The surface this binder covers has two parts: a patch framed by helices and, beside it, an exposed strand edge leading out from a loop. It belongs to a bacterial Ig-like domain-containing protein from Nocardia. All structures and binding effects here are computed, not measured, and may be mistaken.

Target: MRLAHGPTGVHDGVPIGYSRDREGAATAAVNTVQALTQAGQGRITMDAVQGALLARDPGPHLRSSMQIGRDRPSGLEVVNLVPAAVSVTAFTPSSARVMVWTVAVSRAAITEGAPVSIVTAWATNTVELVWERGDWKTKDAIGTVGPSPDQVVAPGADSPLTQPLQAGYYTVYVN

Starting design: DTILFYEFLNVLDRIKIRLRPPVEKVVKKYGDRVKGITIDLKIEKKGNKFYVKARIYFLIEGEDGRFFIEIVDVPFIIIN

Computed backbone of the complex, before any changes:
Amino acid sequence: MRLAHGPTGVHDGVPIGYSRDREGAATAAVNTVQALTQAGQGRITMDAVQGALLARDPGPHLRSSMQIGRDRPSGLEVVNLVPAAVSVTAFTPSSARVMVWTVAVSRAAITEGAPVSIVTAWATNTVELVWERGDWKTKDAIGTVGPSPDQVVAPGADSPLTQPLQAGYYTVYVN
Amino acid sequence: DTILFYEFLNVLDRIKIRLRPPVEKVVKKYGDRVKGITIDLKIEKKGNKFYVKARIYFLIEGEDGRFFIEIVDVPFIIIN
């Protein structure tokens, strides 16, 4: 599905090579958010993400985020990041702004004798991309909390967004 | 006052202990009829502090075998 717009290659285990259009920019932005999340959990190195996906002179929010990720202790809870929607809000052949709405999903044992809890946090990552070295590279990225489904849409008790997270309840949107 | 996603990861490990009492209260009330727990966190960073609001959804099997959801809001948790 996204193969037509990338990735076309791999650099240090990180997918690279996205088409110079809105769809390639959207796909590159989602990959950046996922790669940074993986690096912050120690699943790949932040150096690999920097070499593969980041612009030569990253902006201040991205630099701060990279340092936080490098300093994060190993062995913390595993979090899966699920992109729920993607929107290209600005585009030129040399730059793009992409909003990636995500839900972070983790499992946590809060107390003995109870089922393992499913913990969610909704956030939007705004990714600023530049065309550099023949690919989309991330210049900066800023996260904001939410919106959660109950802040944007008033879901009922029967809405998939208000149910326990299970396979088949996640969707990915590309605009 | 923005937060990149994985600052949330650091908050997650620190907030579990703060969520134990409200979870234990519901677990004590319903016992093994608590079939699922979902916790939605809303996290805001202001300066070097995190302000966390949690909404906890408990999936509970009623005495008639039908399921219902009990919701507990845990507002205004501050993580330094």

This 80-residue minibinder lays its first helix across the target and pairs its first strand with the target's I118 and T120. Each candidate makes a few swaps in the current lead, the best design so far.

Is E24N+I43R worth pursuing for binding?

Result: No, it is predicted to bind far worse. On the binder's helix, N24 keeps the hydrogen bond to target T111 but loses the packing. On its strand, R43 presses against target V145, which isoleucine only grazed. A charge beside that nonpolar side chain may be costly, though the swaps cannot be separated.

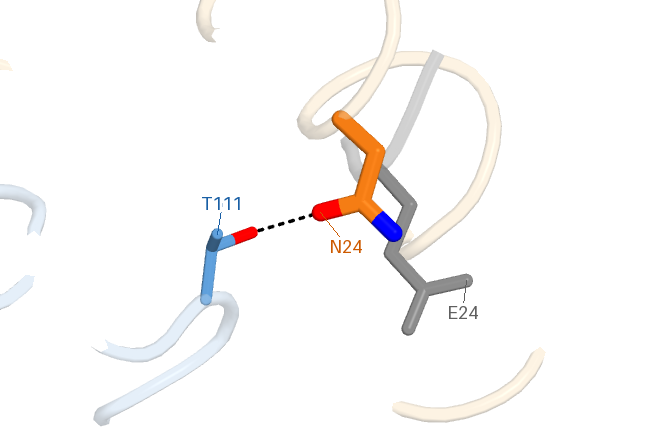
E24N beside target T111, with the old side chain gray, the new one orange and target residues blue. The close-ups each come from a single predicted structure, whose polar contacts are dashed; a bond that most other predictions lack is treated as absent in the text.

Y6G+D13A+T38I would impair recognition of the target. True?

Result: Not true; predicted recognition stays about steady. Glycine gives up the helix tyrosine's packing against target L36, S65, I68 and G69, while binder positions 13 and 38 remain marginal. New contacts, from binder L4 to target I68 and binder I43 to target V145, may compensate. The starting design stays the current lead.

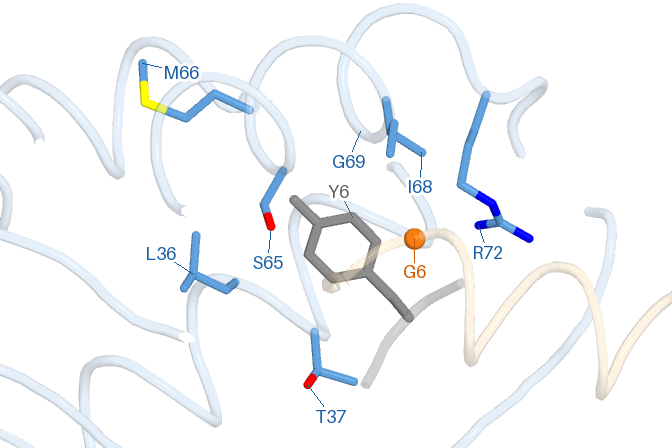
Y6G among target L36, S65, I68 and G69.

Does L9F+G36P loosen the binder's hold?

Result: No, the modelled hold becomes firmer. On the helix, F9 keeps target V79 and trades R72 for T37 and L81, plausibly a good nonpolar setting for a ring. In a binder loop, P36 now rests on target V116 and may stiffen the approach to the strand. Either could help, and both enter the current lead.

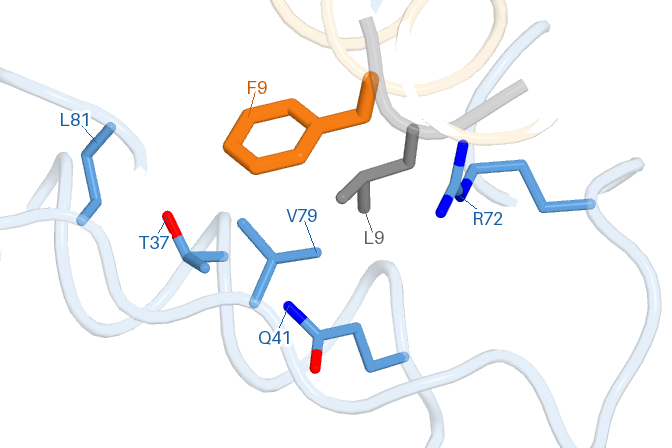
L9F with target T37, R72, V79 and L81.

Should D13W+V23Y keep, gain or lose binding?

Result: It is likely to lose a great deal. Binder W13 lies against target E77 and forfeits aspartate's salt bridge to R72. Y23 spreads from target I110 onto T111 and A114, while nearby binder V27 and V34 lose their contacts. The bulkier rings may push this end of the helix out of place.

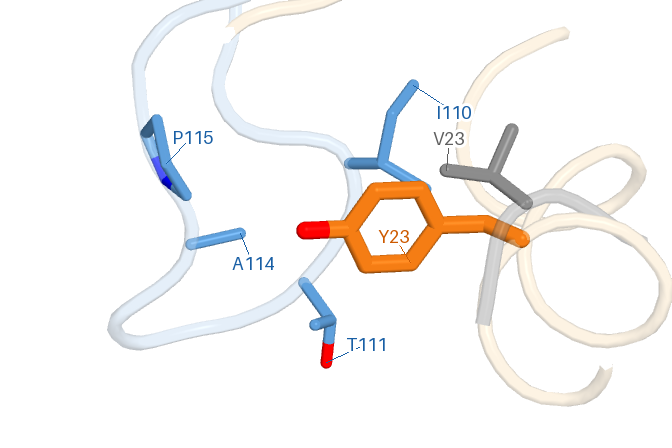
V23Y beside target I110, T111 and A114.

Is D13T+E24D+D40E worth pursuing for binding?

Result: Not for binding; the prediction is essentially unchanged, and so is the current lead. Binder T13 replaces the salt bridge to target R72 with a hydrogen bond to E77. The shorter D24 hardly reaches target T111, and E40 drops the hydrogen bond to target T120. These contacts look negotiable, so the lost bridge alone probably does not explain the previous candidate.

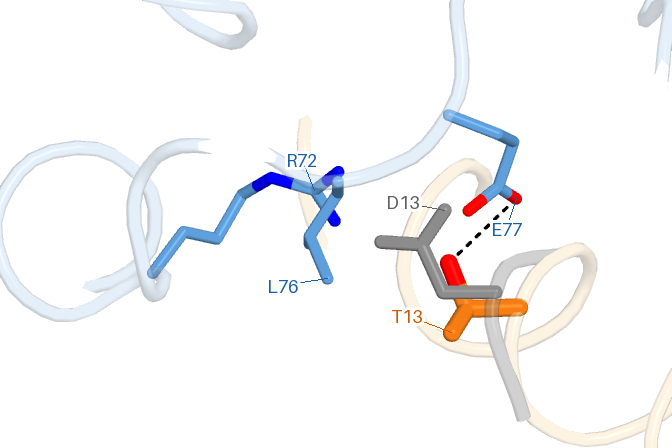
D13T near target R72, L76 and E77.

T2E+D40P+E61R would impair recognition. True?

Result: Not true; recognition is predicted to improve. Near the binder's N-terminus, E2 packs against target I142 as threonine did. P40 gives up the hydrogen bond to target T120, but its neighbour L41 gains packing there and keeps its backbone pairing. Binder position 61 makes no lasting contact either way. Proline may steady the strand, but the contacts offer no clear cause. All three swaps join the current lead.

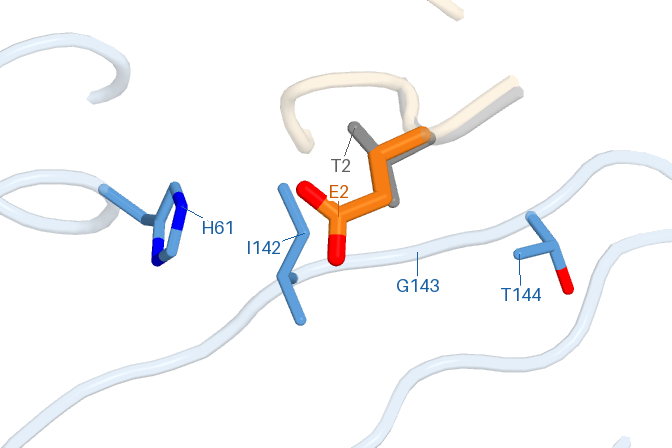
T2E with target H61, I142, G143 and T144.

Does F8T+L41M weaken the hold on the target?

Result: Yes, the computed hold is greatly reduced. The helix's F8 lay against target A121, A123 and V145, a surface that small, polar threonine scarcely reaches. M41 preserves the strand pairing and contact with target V119 but loses packing on T120 and A121. Both swaps uncover target A121, suggesting that this patch needs nonpolar cover.

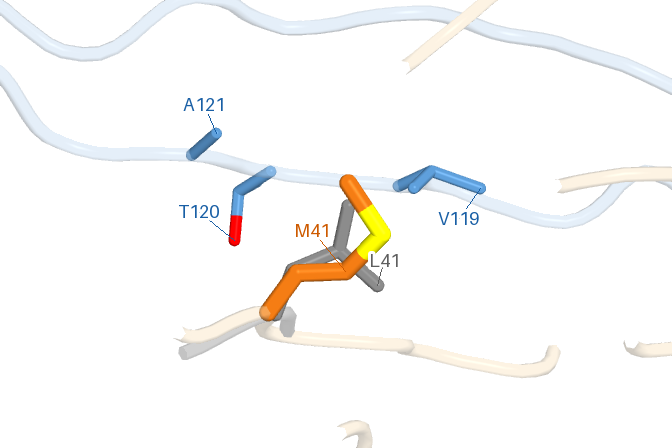
L41M against target V119, T120 and A121.

Is E2I+Y6M expected to keep, gain or lose binding?

Result: It is likely to lose heavily, and no reliable bound arrangement emerges. In the current lead, binder E2 touches target I142, while Y6 nestles among target L36, G40, M46, S65, I68, G69 and R72 and hydrogen-bonds to the L36 backbone. Methionine lacks both ring and hydroxyl. Yet glycine was tolerated earlier, so tyrosine may matter more now that it is more engaged, or E2I may be responsible.

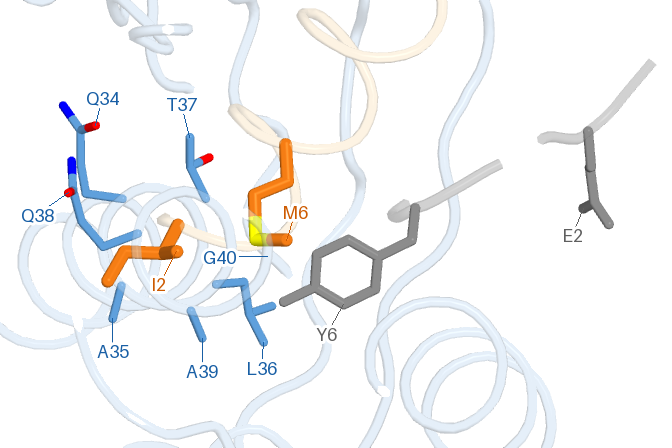
Y6M and E2I laid onto the earlier design's pose, with target residues Q34 through G40.

Is F5I+F9L+T38I worth pursuing for binding?

Result: No, predicted binding is far worse, with no trustworthy placement. The helix loses two rings: F5, which sat among target V33, L36, T37, L81 and N125, and F9, on target T37 and V79. The starting design accommodated L9, and the peripheral T38I appeared in a neutral candidate. Suspicion therefore falls on F5I, whose shorter, branched side chain may underfill the pocket.

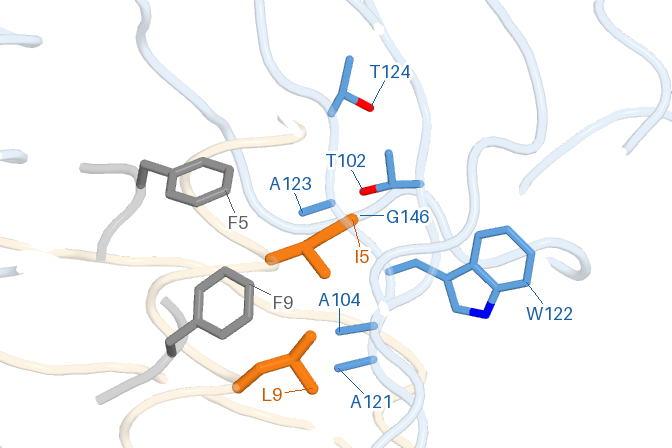
F5I and F9L laid onto the earlier design's pose, with target residues including A104, A121, W122 and A123.

K45N+F67E would impair recognition. True?

Result: Not true; the models predict better recognition. Both swaps lie on binder strands, where position 45 only brushes target V145 and position 67 has no steady contact, before or after. Elsewhere, binder F8 regains target A104 and the F9 backbone hydrogen-bonds to target R72. Any benefit seems indirect, and the contacts do not reveal its source. This becomes the current lead.

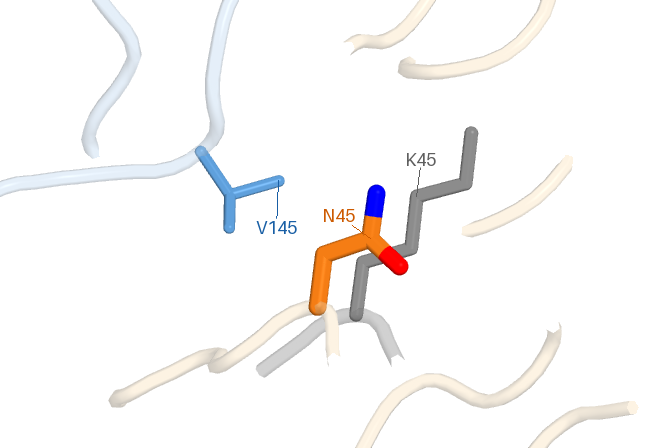
K45N near target V145.

Does Y6I+E44F loosen the hold?

Result: Yes, the predicted hold is much weaker, and the binder's position becomes uncertain. Isoleucine cannot reproduce the binder tyrosine's flat ring or its hydrogen bond to target L36. F44 puts a greasy ring on the binder's strand, where glutamate barely met target V145. The echo of Y6M points to position 6, without isolating it.

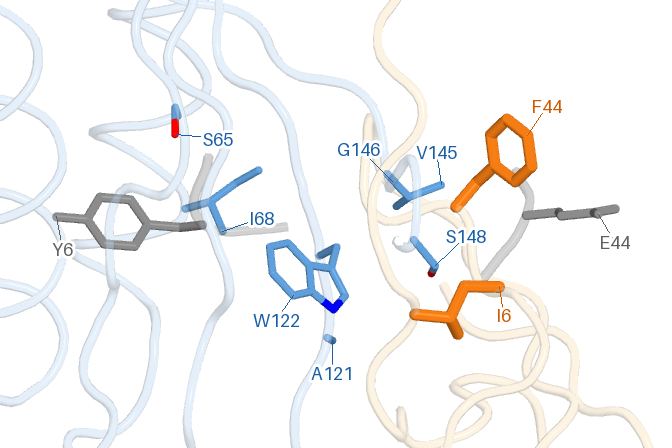
Y6I and E44F laid onto the earlier design's pose, with target residues including S65, I68, W122 and V145.

Should V34K+Y57L keep, gain or lose binding?

Result: A large loss is likely, with no dependable model of the complex. V34, in a binder loop, rested on target P115, and Y57, on the second strand, on target L161. Adding a charge at one nonpolar contact and shortening the side chain at the other could loosen both.

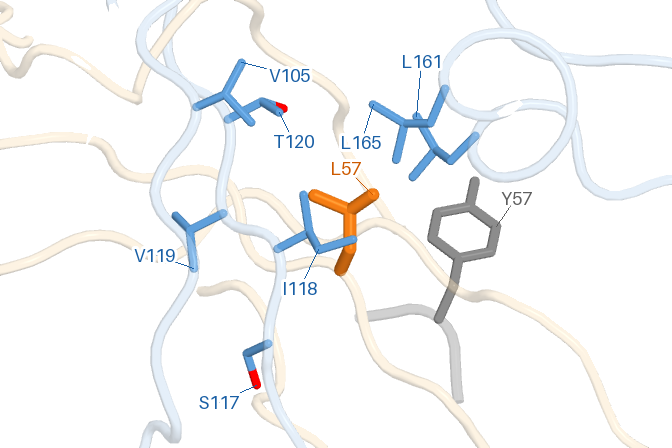
Y57L laid onto the earlier design's pose, with target residues including I118, T120 and L161.

Is I43A+F50Y+Y57F worth pursuing for binding?

Result: No, it is expected to bind far worse, and no convincing pose appears. Binder I43 and F50 both covered target V145; alanine removes bulk there, while tyrosine adds a polar hydroxyl. F57 keeps the ring that met target L161 but drops its hydroxyl. Poorer cover for V145 is plausible, though any of the three could contribute.

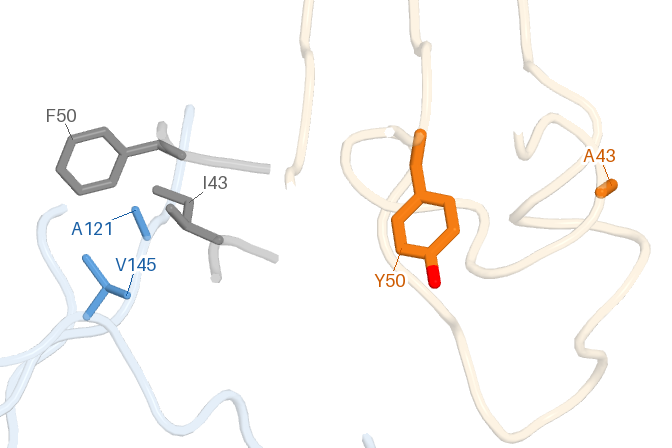
I43A and F50Y laid onto the earlier design's pose, with target A121 and V145.

E2Y+V27Y would impair recognition. True?

Result: True; predicted recognition falls sharply, and the binding mode is unresolved. Binder E2 lay against target I142, and V27, late in the helix, against target A114. Tyrosine may be too bulky at either site, recalling V23Y beside the same target loop.

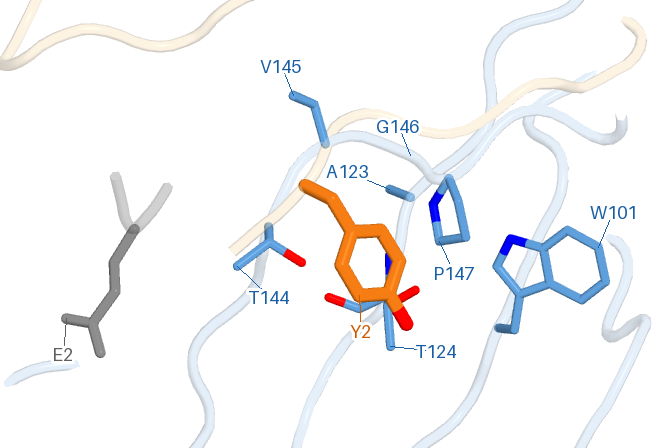
E2Y laid onto the earlier design's pose, with target residues including W101, T144, V145 and P147.

Does I39L+F50E weaken the hold?

Result: Yes, the modelled hold is far weaker, without a credible docked position. Binder I39 packed against target I110 and V119 while its backbone paired with I118 and T120, and leucine generally favors strands less. E50 replaces the ring on target V145 with a charge, which could also disturb the binder's own fold.

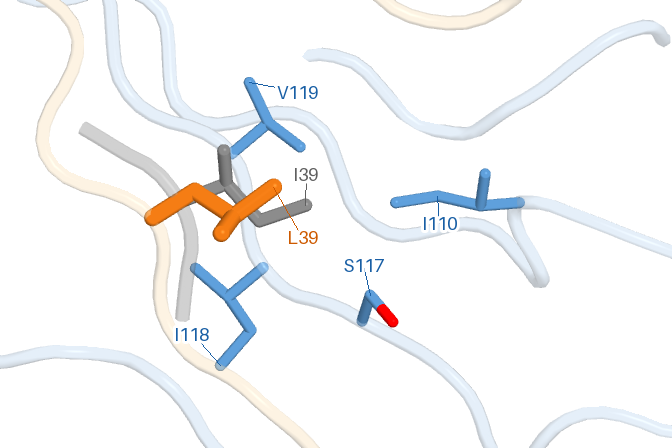
I39L with target I110, S117, I118 and V119.

The best design overall carries T2E+L9F+G36P+D40P+K45N+E61R+F67E. It is predicted to bind far better than the start, with a confidently modelled interface.

Final design: DEILFYEFFNVLDRIKIRLRPPVEKVVKKYGDRVKPITIPLKIENKGNKFYVKARIYFLIRGEDGREFIEIVDVPFIIIN

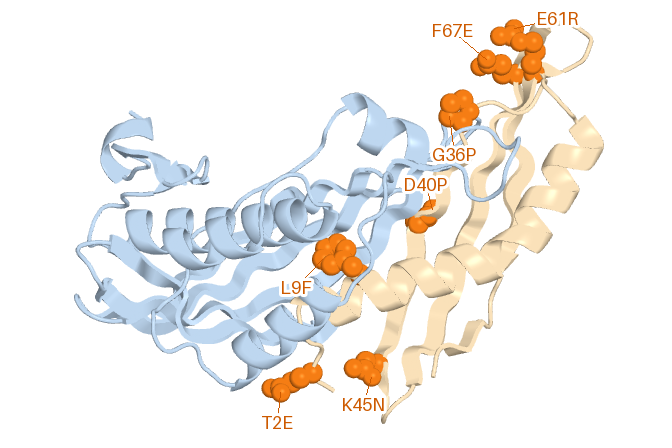
The whole final complex, with the target pale blue, the binder pale orange and side chains that differ from the start as orange spheres.

So what does this target want? Swaps always came in groups, so individual preferences are inferences. The predictions favor an aromatic face on the binder's helix: F5 and F9 around target T37, F8 over target A121 and A123, and, in the later designs, Y6 reaching the backbone of target L36. Alongside it, they favor a binder strand paired with target V116, I118 and T120, with I39 and L41 covering V119. Binder I43 and F50 supply nonpolar cover for target V145, as V34 does for P115 and Y57 for L161.

At the polar rim, the best design pairs binder D13 with target R72, K16 with E77 and K42 with D150, although binder positions 13, 24 and 40 allow some variation. The predictions argue against shrinking the aromatic side chains in the mature interface, placing charges beside target V145, and crowding the target loop from I110 to A114 with large rings.